# Designing a minibinder against a Roseobacteraceae ester cyclase

Target, the ester cyclase or possibly one domain of it: MAQKRDIAQEFLDRVWRHEDVSAIYEMFSGAASIQGLEEVDQIGPDEFRAFHRMMTAQFSDIRHTILLAVEDGPWLAILCDITAVYRKDGTKVATRSQIMMRHDGDKIVEAHNQLSLIPIFEAIGRLPPRTLDLCLLGTKLEVQRKL

Starting binder, 63 residues: SGWVLAIVDSKGNATPFRLLDDPDESVPKEARKEFARILYNRYKRTGSASKNLIEYLKDIIDA

Predicted starting complex, target first:
């Protein structure tokens, strides 16, 4: 119980707080499966690394605080707050994530993420505030070529 | 030519509100290309993106 939570916290800290790229490849060397990090059900180590590079290049001090943890057999499900600092101007950003992790001994071998990046991009001005509310009200956005 | 993110009304009229080919300078150029290549390959395989998004990604890769 506390062991799975500690394993999860250590992994999140290594990867995100300490920006330890080797932790990514160590996890995938154990046949890990990761879903929901972006929009893809499963991603490989190079896709995870590219996402990680994009996030750590733009944000520093990425921290996870586990708010709730529920265990069922080899599975740990966590609800966590994520905070970070936008490197460009020091804006503090926050979001919340749910992560289901399957353990094999003291290793994480499968993970499913529900991660919202919307609050982060709203906070740094890449999306208008309340973009989801605007979409619920019928706003439609498209990528178009400027003539 | 350029790329925009536009707000589209119910009649199909589009009003640009953000240039997409002037990315925030905090986004490293090489990381942006690498990520665009990953997205391009994913969306081509899955069929989960509009034609315009695919072309925008290809322009990033080829820049």
């Amino acid at each position: 119980m506390a062991q799975k939570r500690d394993i999860a916290q250590e992994f999140l800290d290594r990867v995100w707080r300490h920006e330890d790229v080797s932790a990514i490849y160590e996890m995938f060397s154990g046949a890990a499966s990761i879903q929901g990090l972006e929009e893809v059900d499963q991603i490989g180590p190079d896709e995870f690394r590219a996402f990680h590079r994009m996030m750590t290049a733009q944000f520093s001090d990425i921290r996870h605080t586990i708010l709730l943890a529920v265990e069922d057999g080899p599975w740990l499900a966590i609800l966590c707050d994520i905070t970070a600092v936008y490197r460009k101007d020091g804006t503090k950003v926050a979001t919340r994530s749910q992560i289901m992790m399957r353990h094999d001994g003291d290793k994480i071998v499968e993970a499913h993420n529900q991660l919202s990046l919307i609050p982060i991009f709203e906070a740094i001005g890449r999306l208008p505030p309340r973009t989801l509310d605007l979409c619920l009200l019928g706003t439609k956005l498209e990528v178009q070529r400027k003539l | 030519s350029g790329w925009v993110l536009a707000i589209v009304d119910s009649k199909g009229n589009a009003t640009p509100f953000r240039l997409l080919d002037d990315p925030d300078e905090s986004v490293p150029k090489e990381a942006r290309k690498e990520f665009a290549r990953i997205l391009y390959n994913r969306y081509k395989r899955t069929g989960s993106a509009s034609k315009n998004l695919i072309e925008y990604l290809k322009d990033i890769i080829d820049a």

The binder's first strand pairs with the target's strand at Lys140–Arg145. Its first helix lies against target Glu47, Ala50, Phe51 and Met54, while its second strand and the following loop approach target Tyr86, Lys88, Gly125 and Arg126.

All structures and binding changes here are computed predictions, with nothing measured in the lab. Each round edits one binder residue in the running best, which begins as the starting design.

## The strands, the loop and the first helix

Round 1. What is the predicted verdict on Arg18→Phe?

Result: Unfavourable, with weaker binding predicted. In the binder's second strand, Arg18 hydrogen-bonds to the backbone of target Gly125 and rests against target Arg126. Phenylalanine has no side-chain donor and makes no lasting contact, which probably explains the loss.

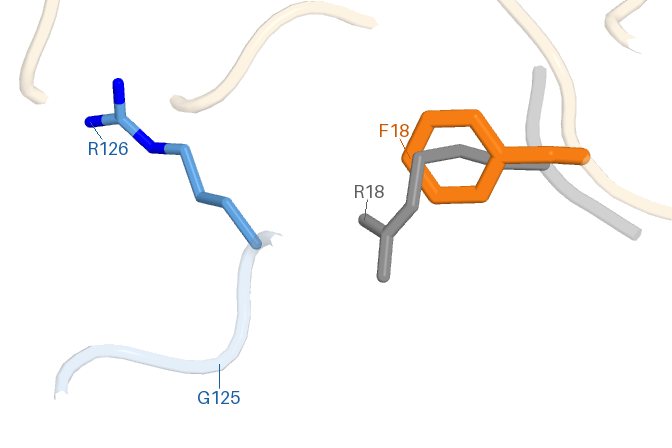
Arg18→Phe near target Gly125 and Arg126, with the old side chain gray, the new one orange and target residues blue. In every panel, a dashed line is a polar contact in that particular model; the text counts only contacts that most of the models share.

Round 2. Is Leu5→Phe expected to increase affinity for the target?

Result: No; a decrease is expected. Leu5, in the first strand, only grazes target Leu141, Glu142 and Val143, whereas phenylalanine packs against them. The added contact does not account for the decline.

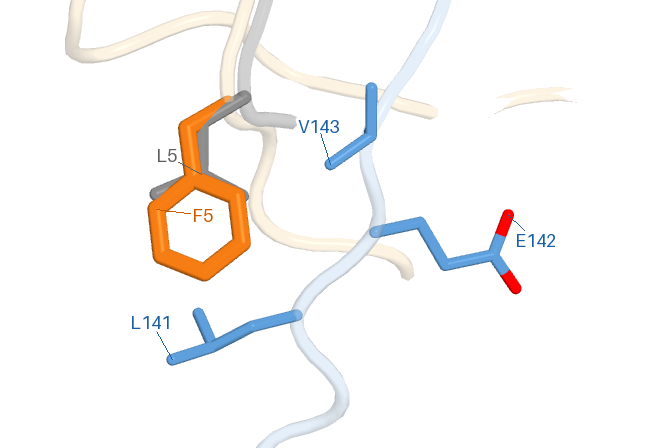
Leu5→Phe beside target Leu141, Glu142 and Val143.

Round 3. Does Pro23→Ile sacrifice predicted binding strength?

Result: No, predicted strength is roughly preserved. Neither side chain at this loop position engages the target, though binder Asp24 stops packing against target Lys88. With no advantage, the edit is set aside.

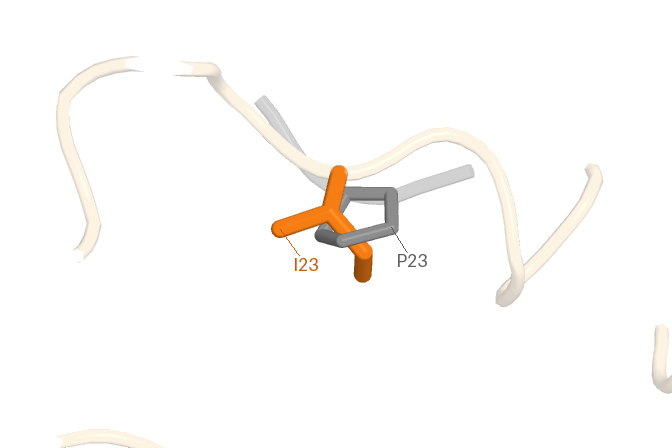
Pro23→Ile, with no target residue near enough to show.

Round 4. Is Glu34→Ala harmful or helpful to the modelled complex?

Result: Harmful. From the first helix, Glu34 packs against target Ala50 and forms a salt bridge with target Arg53. Alanine, short and uncharged, merely brushes Arg53. Binder Arg18 also loses its hydrogen bond, and a new salt bridge from binder Arg42 to target Glu39 apparently cannot compensate.

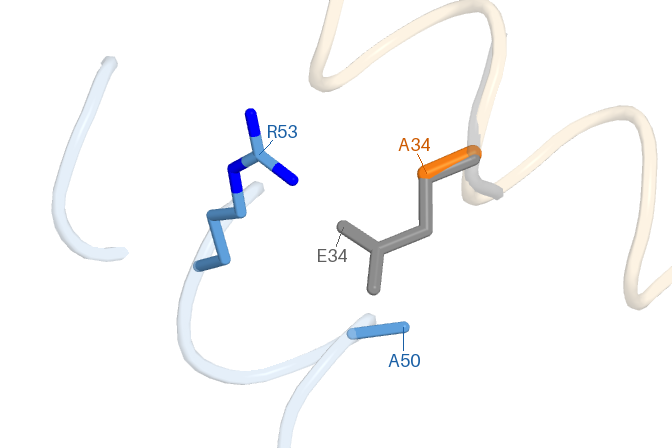
Glu34→Ala beside target Ala50 and Arg53.

Round 5. Is Arg18→Leu bad news for predicted binding?

Result: Yes, predicted binding suffers. Leucine keeps neither the hydrogen bond to target Gly125 nor the contact with target Arg126. Binder Leu5 and Ala14 gain packing along the target strand, but that seems a poor exchange.

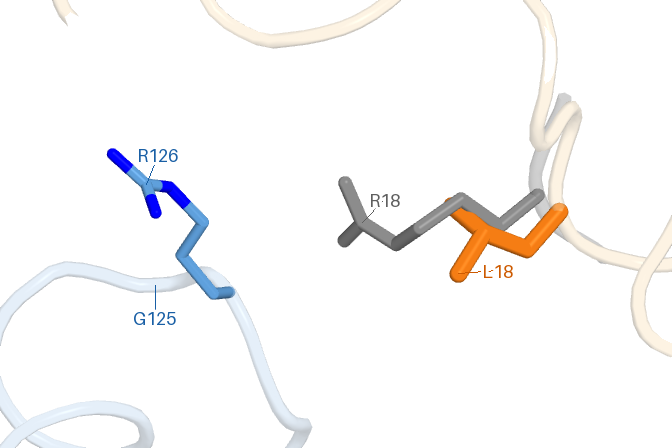
Arg18→Leu near target Gly125 and Arg126.

Round 6. What is the predicted verdict on Arg18→Val?

Result: Unfavourable; binding is predicted to weaken. Valine also loses hold of target Gly125 and Arg126, despite extra packing elsewhere on target Glu142 and Gln144. Aromatic and aliphatic replacements alike suggest that this position needs arginine's reach and hydrogen bonding. The starting design remains the running best.

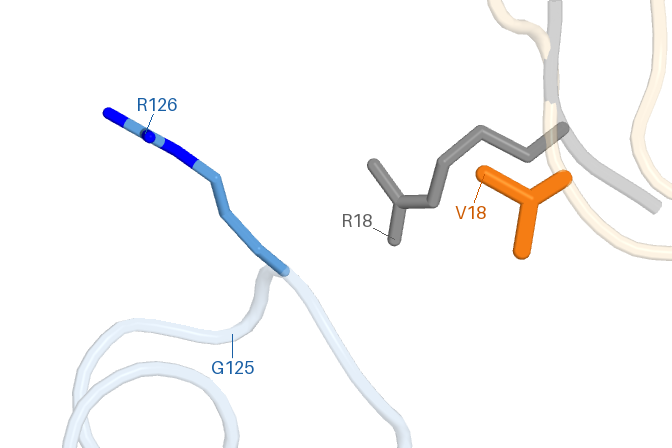
Arg18→Val near target Gly125 and Arg126.

## The loop and the neighbouring side chains

Round 7. Is Ser26→Glu expected to increase affinity?

Result: Yes, a large increase is expected. In the binder's loop, Ser26 hydrogen-bonds to target Tyr86 and Arg126. Glutamate instead lies against target Arg87 and Lys88, and its negative charge plausibly suits this basic patch, although no salt bridge appears at this stage.

Nearby contacts shift too: binder Phe17 moves from target Leu141 to Leu127, and binder Arg18 now bonds to the backbone of target Arg126 in place of Gly125. The edit is carried forward into the running best.

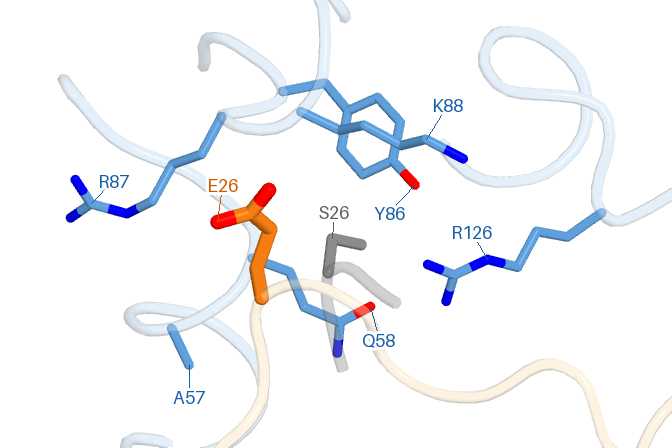
Ser26→Glu among target Ala57, Gln58, Tyr86, Arg87, Lys88 and Arg126.

Round 8. With Glu26 in place, does Arg18→Phe sacrifice predicted binding strength?

Result: Yes, a great deal of predicted strength is sacrificed. The ring reaches target Pro128 but gives up arginine's packing and backbone hydrogen bond at target Arg126. Binder Glu55 also loses its salt bridge to target Arg145. Hydrophobic contact appears unable to replace these polar links.

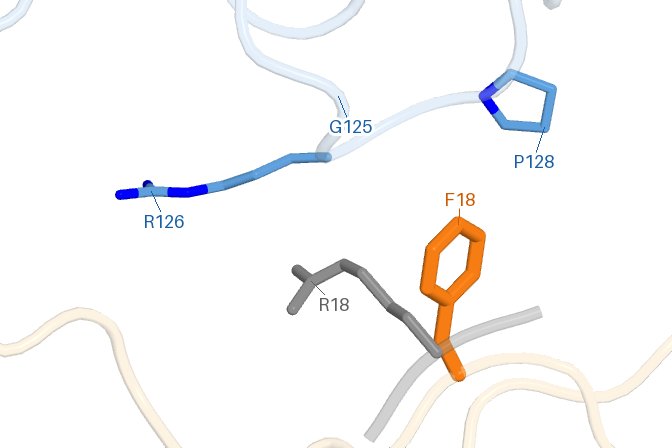
Arg18→Phe with target Gly125, Arg126 and Pro128.

Round 9. Is Leu20→Trp harmful or helpful to the modelled complex?

Result: Very harmful. Leu20, at the start of the loop, packs against target Val143. Tryptophan settles against target Arg126 instead, and binder Arg18 loses its hold there. The bulky ring may be crowding arginine out while abandoning a good hydrophobic pairing.

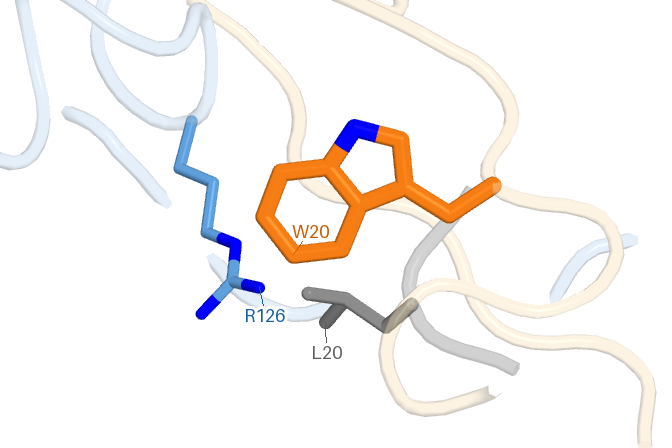
Leu20→Trp near target Arg126, with the old binder overlaid on the new pose.

Round 10. Is Arg18→Leu, now alongside Glu26, bad news for predicted binding?

Result: Yes, predicted binding suffers badly. Leucine only skims target Arg126 and cannot donate a side-chain hydrogen bond to its backbone, the likely cause. Binder Phe17 also leaves target Leu127, and added packing along the target strand does not make up the difference.

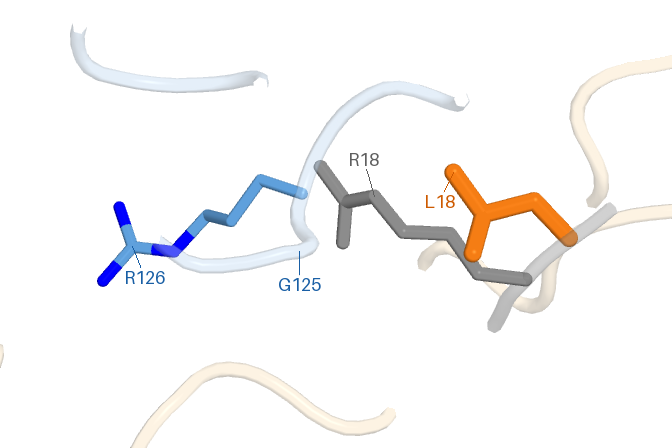
Arg18→Leu beside target Gly125 and Arg126.

Round 11. What is the predicted verdict on Phe35→Trp?

Result: Strongly unfavourable, with much weaker binding predicted. Both rings reach from the first helix to target Ala50, Phe51 and Met54, so local contacts alone do not explain this. Binder Arg18 loses its hydrogen bond, perhaps because the larger ring shifts how the binder sits.

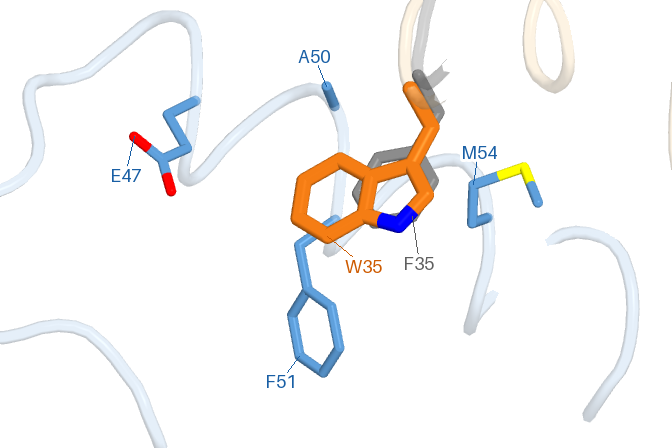
Phe35→Trp with target Glu47, Ala50, Phe51 and Met54.

Round 12. Is Leu5→Ile expected to increase affinity?

Result: No; a large decrease is expected. Both isomers pack against target Leu141, but the salt bridge from binder Glu55 to target Arg145 disappears. As with phenylalanine, the contacts at position 5 offer no clear reason, though leucine's particular shape may matter. The running best still carries only Ser26→Glu.

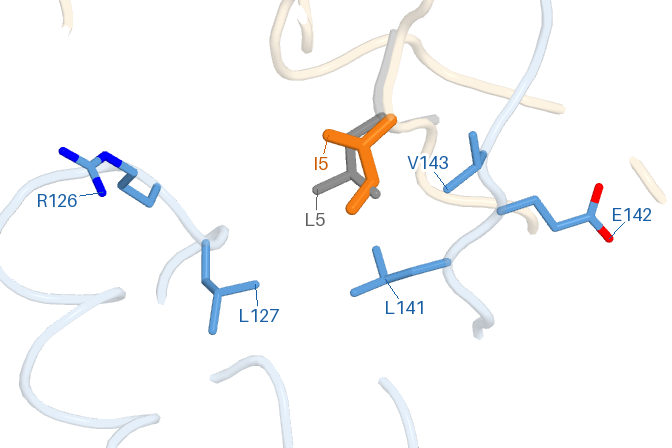
Leu5→Ile with target Arg126, Leu127, Leu141, Glu142 and Val143.

## The loop, the strands and the second helix

Round 13. Does Asp24→Lys sacrifice predicted binding strength?

Result: No, predicted strength improves. Asp24 no longer contacts the target in the running best, and neither does lysine. However, binder Glu26 leaves target Arg87, gaining a hydrogen bond and packing with target Tyr86 and a salt bridge with target Lys88. Replacing a nearby negative charge may let the glutamate settle better. This edit joins the running best.

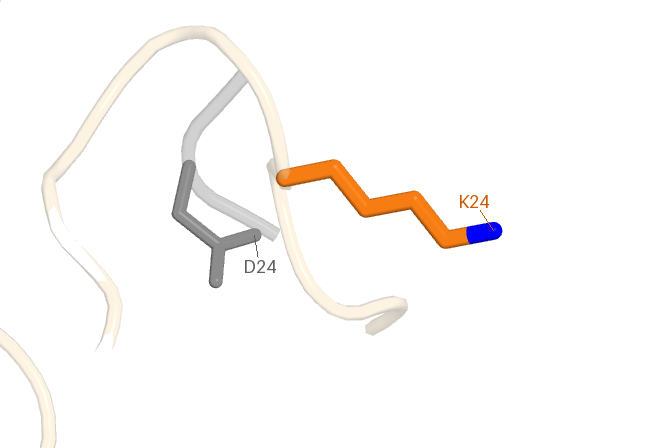
Asp24→Lys, with the old binder overlaid on the new pose and no target residue near enough to show.

Round 14. With Lys24 and Glu26 present, is Arg18→Phe harmful or helpful to the modelled complex?

Result: Very harmful. Phenylalanine packs against target Leu127 and Pro128, but the hydrogen bond to target Arg126 goes, as does the salt bridge from binder Glu26 to target Lys88. Arg18 sits close to the like charge of Arg126, yet its backbone bond seems worth any repulsion.

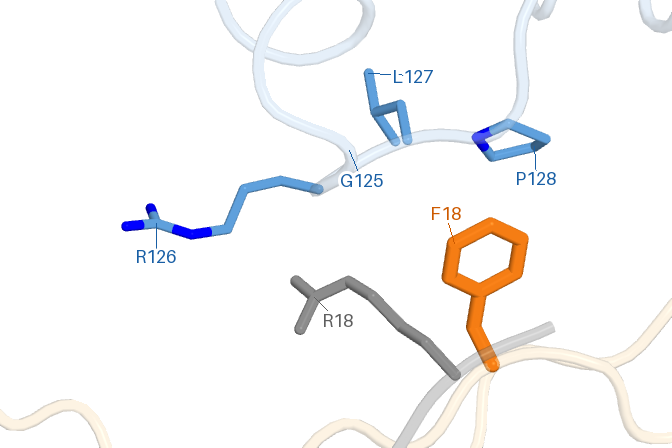
Arg18→Phe among target Gly125, Arg126, Leu127 and Pro128.

Round 15. Is Val8→Gln bad news for predicted binding?

Result: Yes, predicted binding suffers. Glutamine keeps the first strand's backbone hydrogen bond and packing with target Lys140 but loses valine's contact with target Glu142. Compact, strand-favouring valine probably fits better against the carbon stems of these charged residues.

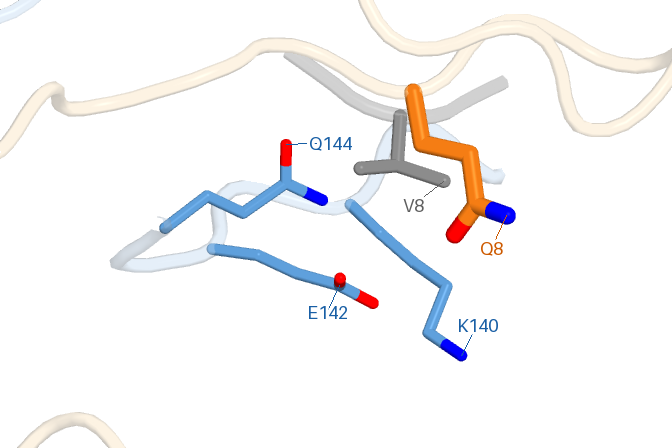
Val8→Gln beside target Lys140, Glu142 and Gln144.

Round 16. What is the predicted verdict on Ile54→Leu?

Result: Neutral; predicted binding is about unchanged. Neither residue at this position in the second helix holds a contact with the target, which fits the lack of effect. Ile54 stays.

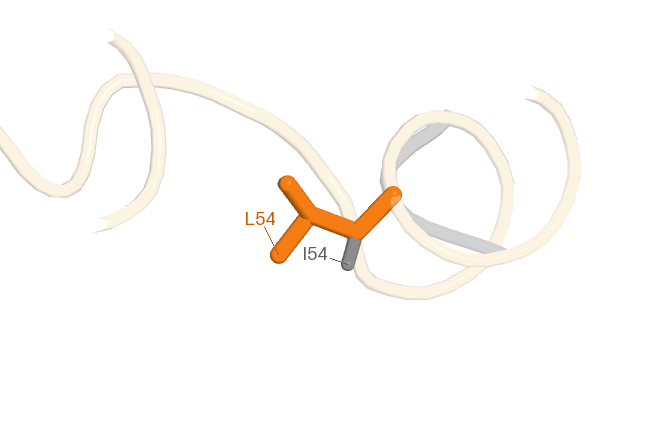
Ile54→Leu, with no target residue near enough to show.

Round 17. Is Leu19→Asp expected to increase affinity?

Result: No; little change is expected. Aspartate keeps this second-strand position against target Lys146 and adds a salt bridge to it, as does binder Asp21. Such pairs may repay little more than the cost of shedding water. Leu19 stays.

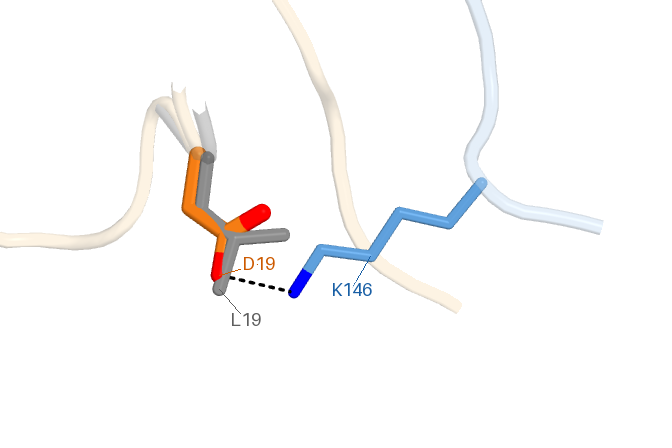
Leu19→Asp beside target Lys146.

## What the target wants

The best design overall carries Asp24→Lys and Ser26→Glu. It has a confidently modelled interface and is predicted to bind far better than the start.

Final binder: SGWVLAIVDSKGNATPFRLLDDPKEEVPKEARKEFARILYNRYKRTGSASKNLIEYLKDIIDA

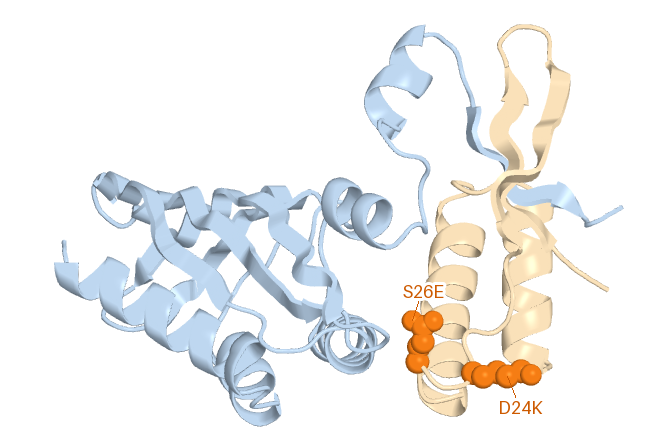
The whole final complex, with the target pale blue, the binder pale orange and side chains that differ from the start as orange spheres.

The predictions favour a binder strand that pairs through Gly2, Val4, Ala6 and Val8 with target Lys146, Gln144, Glu142 and Lys140. They prefer moderately sized hydrophobic side chains here: binder Leu5 against target Leu141, Val8 against target Lys140 and Glu142, and Leu20 against target Val143. On the target's helical face, binder Phe35 covers Ala50, Phe51 and Met54.

Among polar positions, they favour arginine at binder 18 to bond with the backbone of target Arg126, and glutamate at 26 for target Tyr86, Lys88 and Arg126, with lysine at 24 apparently helping indirectly. Glutamate is preferred to alanine at 34, although its salt bridge is absent from the final model. Binder Arg42 pairs with target Glu47, and binder Glu55 and Asp59 with target Arg145, but these positions are never edited.

The predictions argue against hydrophobic replacements for Arg18, tryptophan at 20 or 35, phenylalanine or isoleucine at 5, and glutamine at 8. They tolerate the edits at 19, 23 and 54, and they show that extra packing or another salt bridge need not improve predicted binding.